Interviewer: What is the target?

Designer: It is a DUF427 domain-containing protein from Aminobacter, possibly just one domain of it. The binder is a nanobody that sits across several strands and their neighboring loops. All structures and binding effects here are predictions, not measurements, and may be mistaken.

Interviewer: The target sequence is: MYEPQRDPTTITPFIGTVTVSFSDAIIGSSKNAKLLSIPGKDPVYFLPFEDVYFDFLTRATVADHEHLGIATYWSVNAVGEAADNFMWSYEAPEQSDAILERHAAFNPRKARIEATPADDQLRAHDIAE

The starting nanobody is: QVQLQESGGGLVQAGGSLRLSCAASGQTFNINSMGWFRQAPGKEREFVALINLRKGKTYYADSVQGRFTISRDNAETTVYLQMNSLKPEDTAVYYCAALVDDPDYPGLSDIYWGQGTQVTVSS

With each chain numbered sequentially, not by an antibody scheme, what does the site look like?

Designer: The target's strands present Val62, His65, Tyr73 and Trp88, while its loops add Ile38, Lys41, Asp42, Asn85, Asn107, Pro108 and Arg109. The nanobody makes most of its contacts through CDR3, with help from CDR2 and the framework.

Interviewer: We begin in the binder's CDR3, with Leu108Arg and Ile111Pro. What happens?

Designer: Predicted affinity decreases, so the start remains the best design so far. Leu108 originally packs against target Trp88 and Asn107, while Ile111 only grazes target Asn85. The variant has no reliable pose, so I can't describe its contacts or blame either swap.

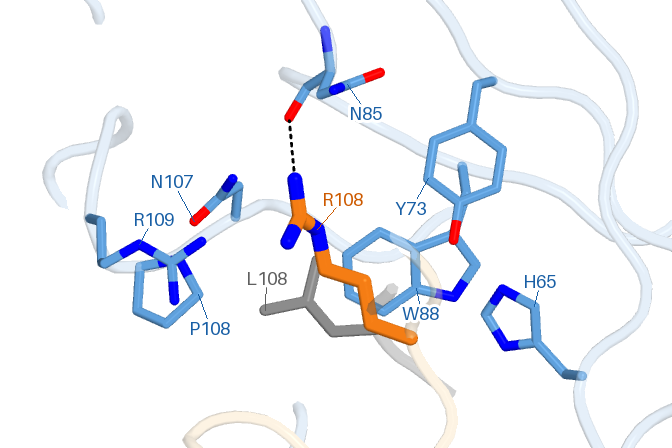
Leu108Arg near target Trp88, Asn107 and Arg109, with the old side chain gray, the new one orange and target residues blue. Throughout, dashed lines are the polar contacts of just the one model drawn; a bond that most other predictions lack is treated as absent in the text.

Interviewer: What about Ser109Ile, also in CDR3?

Designer: Predicted affinity increases greatly, and this becomes the best design so far. Isoleucine gives up serine's hydrogen bonds to target Tyr73 but still packs on that ring and keeps a backbone bond to target Asn85. The pose shifts, and binder Asn32 gains a hydrogen bond to the backbone of target Asp64. A nonpolar side chain probably suits the aromatic surface, though the shift may contribute too.

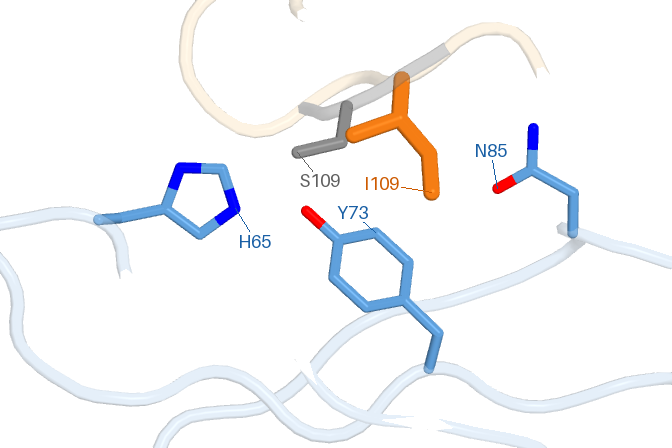
Ser109Ile beside target His65, Tyr73 and Asn85.

Interviewer: How do Tyr105Phe and Leu108Pro fare together?

Designer: They come out far behind in the prediction and are dropped. Before the swaps, Tyr105 rests on target Asp42, Val44, Trp88 and Pro108, and Leu108 on target Trp88, Asn107 and Pro108. Afterward the pose is too uncertain to read. Proline might distort CDR3, but its effect isn't isolated.

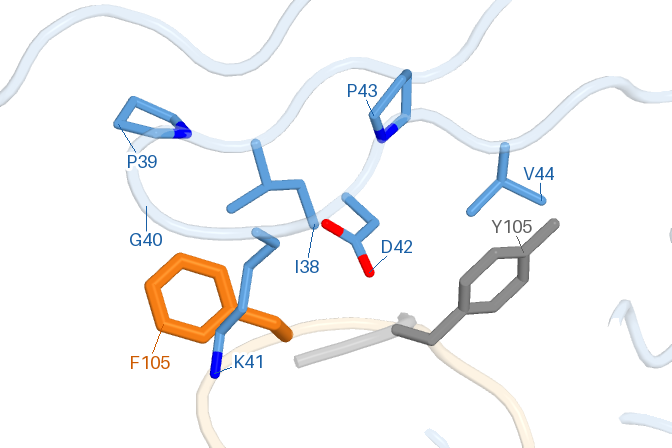
Tyr105Phe, with the variant laid onto the earlier pose, near target Lys41, Asp42 and Val44.

Interviewer: And Gly107Ile, in the middle of that loop?

Designer: It underperforms in silico, so glycine stays. Isoleucine reaches target Phe46, Leu68 and Trp88, but glycine's backbone bond to target Tyr73 disappears. So do the backbone bonds from binder Pro103 and Asp104 to target Lys41 and Asp42. I infer that making room for the side chain costs more than its packing returns.

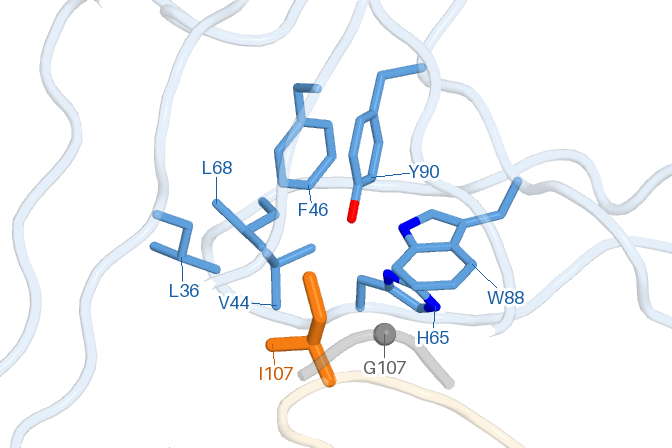
Gly107Ile among target Phe46, Leu68 and Trp88.

Interviewer: The next step pairs Tyr105Ser with Leu108Ile.

Designer: Predicted affinity is lower, and neither swap is kept. Ile108 touches the same target residues as leucine, but Ser105 loses tyrosine's packing and merely brushes target Asp42 and Arg109. Binder Asp104 also loses its backbone bond to target Asp42. Serine may be too small, although either swap could be responsible.

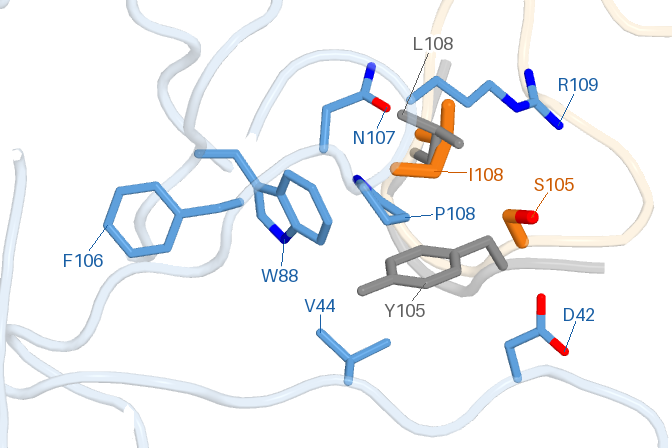
Tyr105Ser and Leu108Ile near target Asp42, Trp88 and Pro108.

Interviewer: What do Asp102Ser and Tyr105Lys do?

Designer: The pair is predicted to weaken binding and is set aside. Ser102 cannot replace aspartate's salt bridge to target Arg109. Lys105 retains much of tyrosine's packing and hydrogen bonds to the backbone of target Pro43, but loses target Trp88. Either loss could matter.

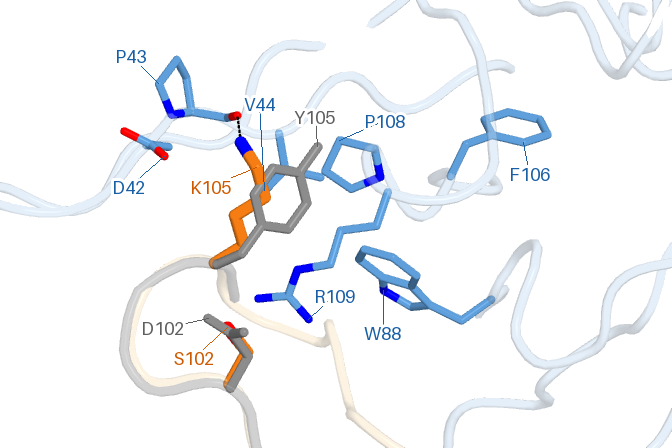
Asp102Ser and Tyr105Lys near target Asp42, Pro43, Trp88 and Arg109.

Interviewer: How about Tyr105Ile with Pro106Asp?

Designer: This pair outperforms in silico, and both swaps enter the best design so far. Ile105 keeps tyrosine's contacts with target Asp42, Trp88 and Pro108 but leaves Val44. Asp106 keeps proline's contact with target Ile38 but leaves Lys41 and Val44. Those thinner contacts don't explain the gain. Removing proline may relax the loop, but neither swap can take the credit alone.

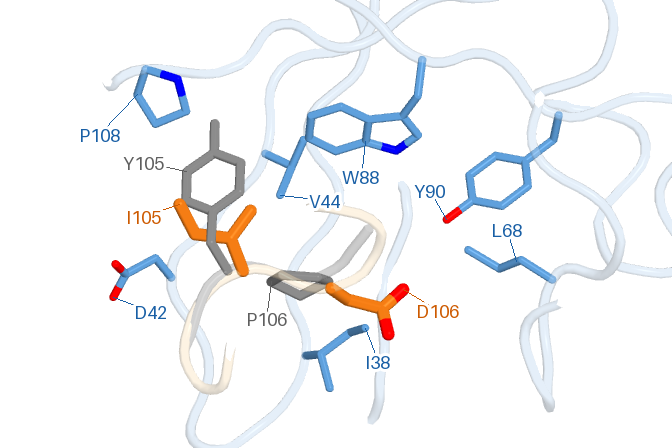
Tyr105Ile and Pro106Asp near target Ile38, Asp42, Trp88 and Pro108.

Interviewer: What if Ile109Ser restores the original residue there?

Designer: Predicted affinity decreases sharply, so isoleucine stays. Serine recovers its hydrogen bonds to target Tyr73, while binder Asn32 loses its bond to target Asp64. This mirrors the earlier result and suggests that isoleucine's nonpolar shape is worth more here than serine's extra polar contacts.

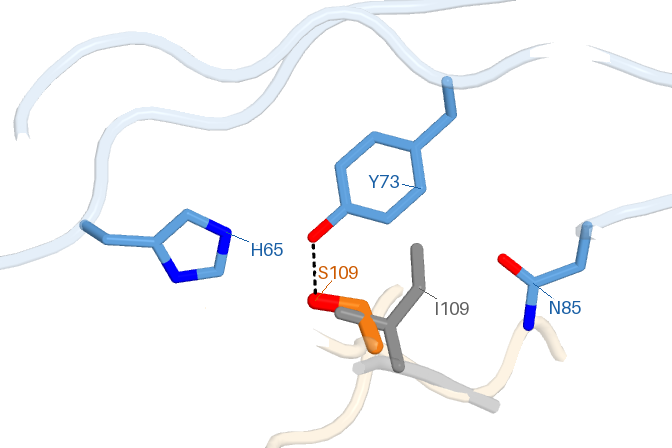
Ile109Ser beside target His65, Tyr73 and Asn85.

Interviewer: Next come Leu108Phe and Ile109Leu.

Designer: They underperform badly in silico and aren't carried forward. Phe108 keeps leucine's partners and also reaches target Tyr73 and Asn85. Leu109 adds packing on target His65 and a backbone bond to Tyr73, while binder Leu50 loses target Val62. The contacts don't account for such a drop, though crowding around the tyrosine is possible.

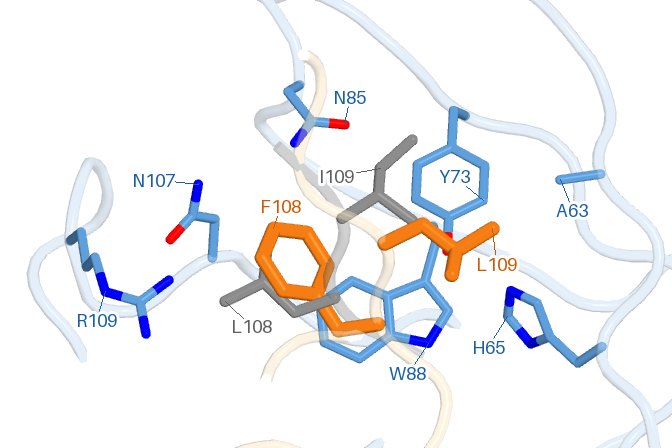
Leu108Phe and Ile109Leu near target His65, Tyr73, Asn85 and Trp88.

Interviewer: And Ile111Thr, toward the end of CDR3?

Designer: It comes out ahead in the prediction and joins the best design so far. Isoleucine hardly reaches target Asn85, whereas threonine hydrogen bonds to it. Binder Ile109 now packs on that asparagine instead of bonding to it through the backbone. A small hydroxyl-bearing side chain seems better matched to this polar edge.

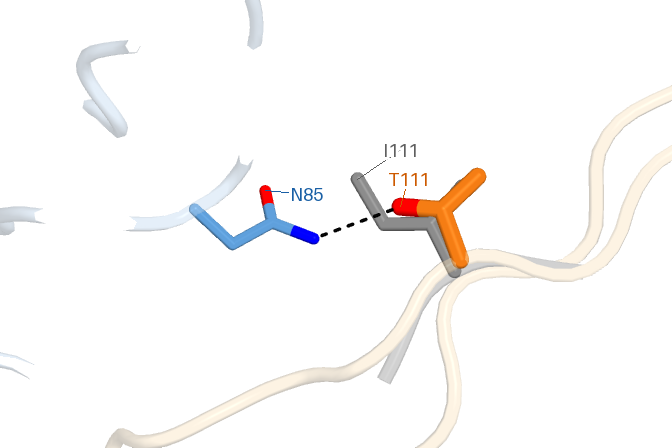
Ile111Thr beside target Asn85.

Interviewer: Moving to CDR1, what does Asn32Ala do?

Designer: Predicted affinity decreases, so asparagine is retained. Its hydrogen bond to the backbone of target Asp64 goes, and alanine makes no lasting contact. Binder Arg54 gains a salt bridge to target Glu66, but apparently that doesn't make up for the lost bond.

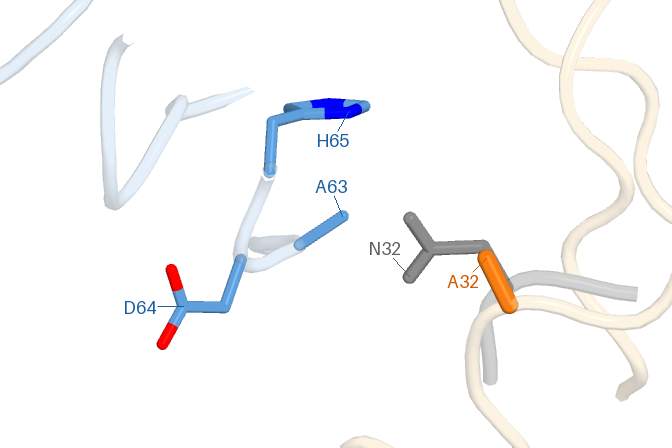
Asn32Ala near target Ala63, Asp64 and His65.

Interviewer: Back in CDR3, what about Asp106Gly with Gly107Trp?

Designer: Predicted affinity is much lower, and both are discarded. Gly106 loses aspartate's packing on target Ile38. Trp107 keeps the backbone bond to target Tyr73 and spreads across target Thr9, Leu36, Ile38, His65 and Leu68. The pose shifts, and binder Lys55 stops packing on target Asp64. The large ring may displace the nanobody, but the new glycine could also be at fault.

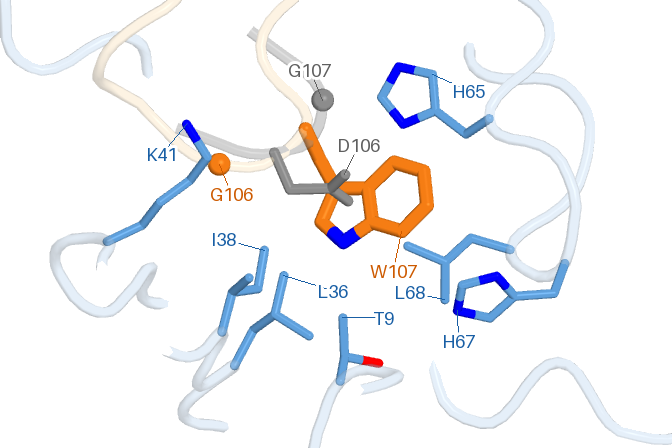
Asp106Gly and Gly107Trp near target Leu36, Ile38, His65 and Leu68.

Interviewer: How does Leu108Ile behave on its own?

Designer: It comes out behind in the prediction, so leucine stays. Isoleucine keeps target Trp88 and Asn107 and adds target Pro108, but binder Ile105 loses its packing on Trp88. Branching closer to the backbone may disturb how these binder residues share the tryptophan.

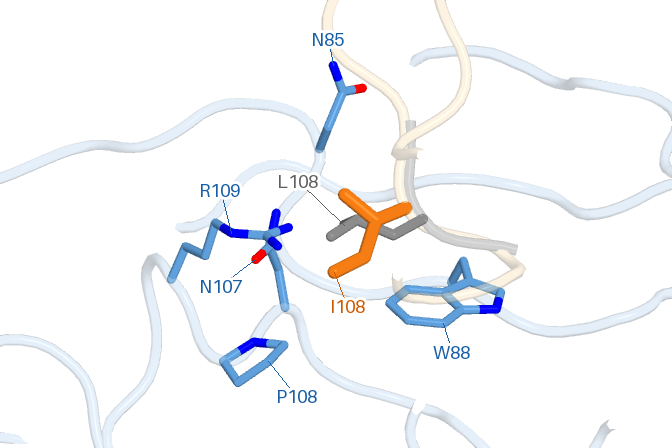
Leu108Ile near target Trp88, Asn107 and Pro108.

Interviewer: And Asp106Gly paired with Gly107Ser?

Designer: That is predicted to weaken binding substantially, and the best design so far stands. Gly106 trades packing on target Ile38 for a backbone bond to Asp42. Ser107 keeps the bond to target Tyr73 and adds one to Trp88, while the CDR2 contacts rearrange. The new bonds don't explain the loss. Both pairs containing Gly106 also replace Gly107, so the causes can't be separated.

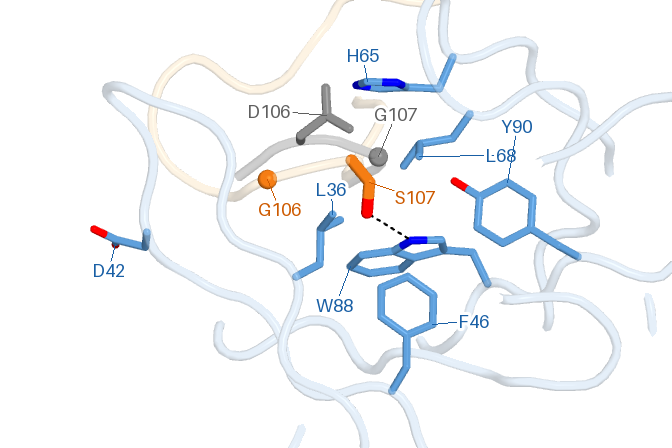
Asp106Gly and Gly107Ser near target Asp42, His65 and Trp88.

Interviewer: What happens with Leu99Met, near the start of CDR3?

Designer: Predicted affinity falls steeply, so it isn't kept. Leucine only skims target Thr61, Val62 and Ala63, while methionine packs on Thr61. That small change doesn't explain the result, though leucine might help support the loop's shape.

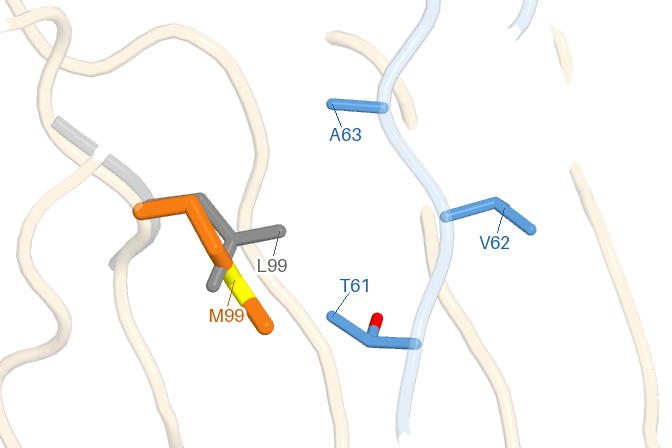
Leu99Met beside target Thr61, Val62 and Ala63.

Interviewer: What about Asp106Glu?

Designer: Predicted affinity is essentially unchanged, and aspartate stays. Glutamate still packs on target Ile38, and its longer side chain forms a salt bridge with target Lys41. However, binder Pro103 loses its backbone bond to that lysine, so the effects may cancel.

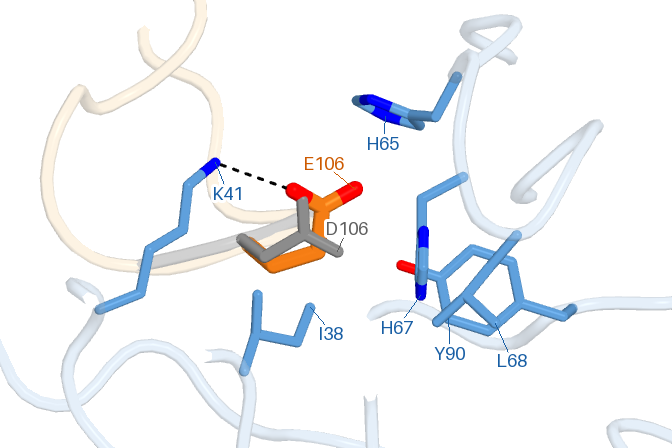
Asp106Glu near target Ile38 and Lys41.

Interviewer: And Leu99Ile together with Leu108Pro?

Designer: They come out far behind in the prediction, and both leucines remain. Ile99 just brushes target Val62, and Pro108 still packs on target Trp88 and Asn107. With the contacts so similar, a strained loop is plausible, but neither swap can be singled out.

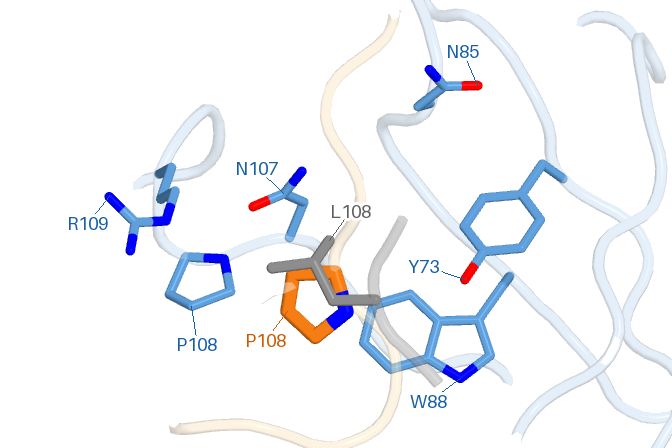
Leu108Pro near target Trp88, Asn107 and Pro108.

Interviewer: Which design is best overall?

Designer: It is the one carrying Tyr105Ile, Pro106Asp, Ser109Ile and Ile111Thr. Its modelled interface is confident, and its predicted affinity is far higher than the start's.

The final sequence is: QVQLQESGGGLVQAGGSLRLSCAASGQTFNINSMGWFRQAPGKEREFVALINLRKGKTYYADSVQGRFTISRDNAETTVYLQMNSLKPEDTAVYYCAALVDDPDIDGLIDTYWGQGTQVTVSS

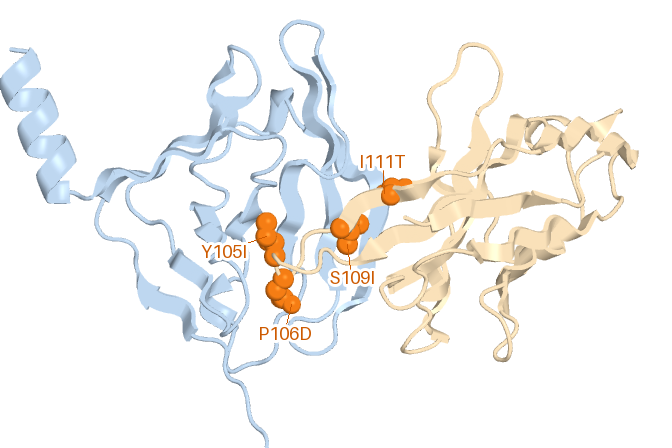
The final complex, with the target pale blue, the binder pale orange and side chains that differ from the start as orange spheres.

Interviewer: So what does this target want from a binder?

Designer: The predictions favor a CDR3 with medium-sized nonpolar side chains on the target's aromatic residues. Binder Ile109 against target Tyr73 has the clearest support, while binder Leu108 and Ile105 share target Trp88. Ile105 is favored in combination with Asp106, where glutamate does about as well.

Around that core, they favor polar partners: binder Thr111 for target Asn85, and binder Asn32 for the backbone of target Asp64. The best design also keeps binder Asp102 paired with target Arg109, and CDR2 against target Val62 and Asp64, though those contacts aren't tested in isolation.

The predictions argue against serine at binder position 109 and against replacing binder Leu99, Gly107 or Leu108, even with similar residues. Extra contacts from bulkier side chains or new hydrogen bonds often accompany lower predicted affinity here, so judge each swap by what the rest of the interface keeps.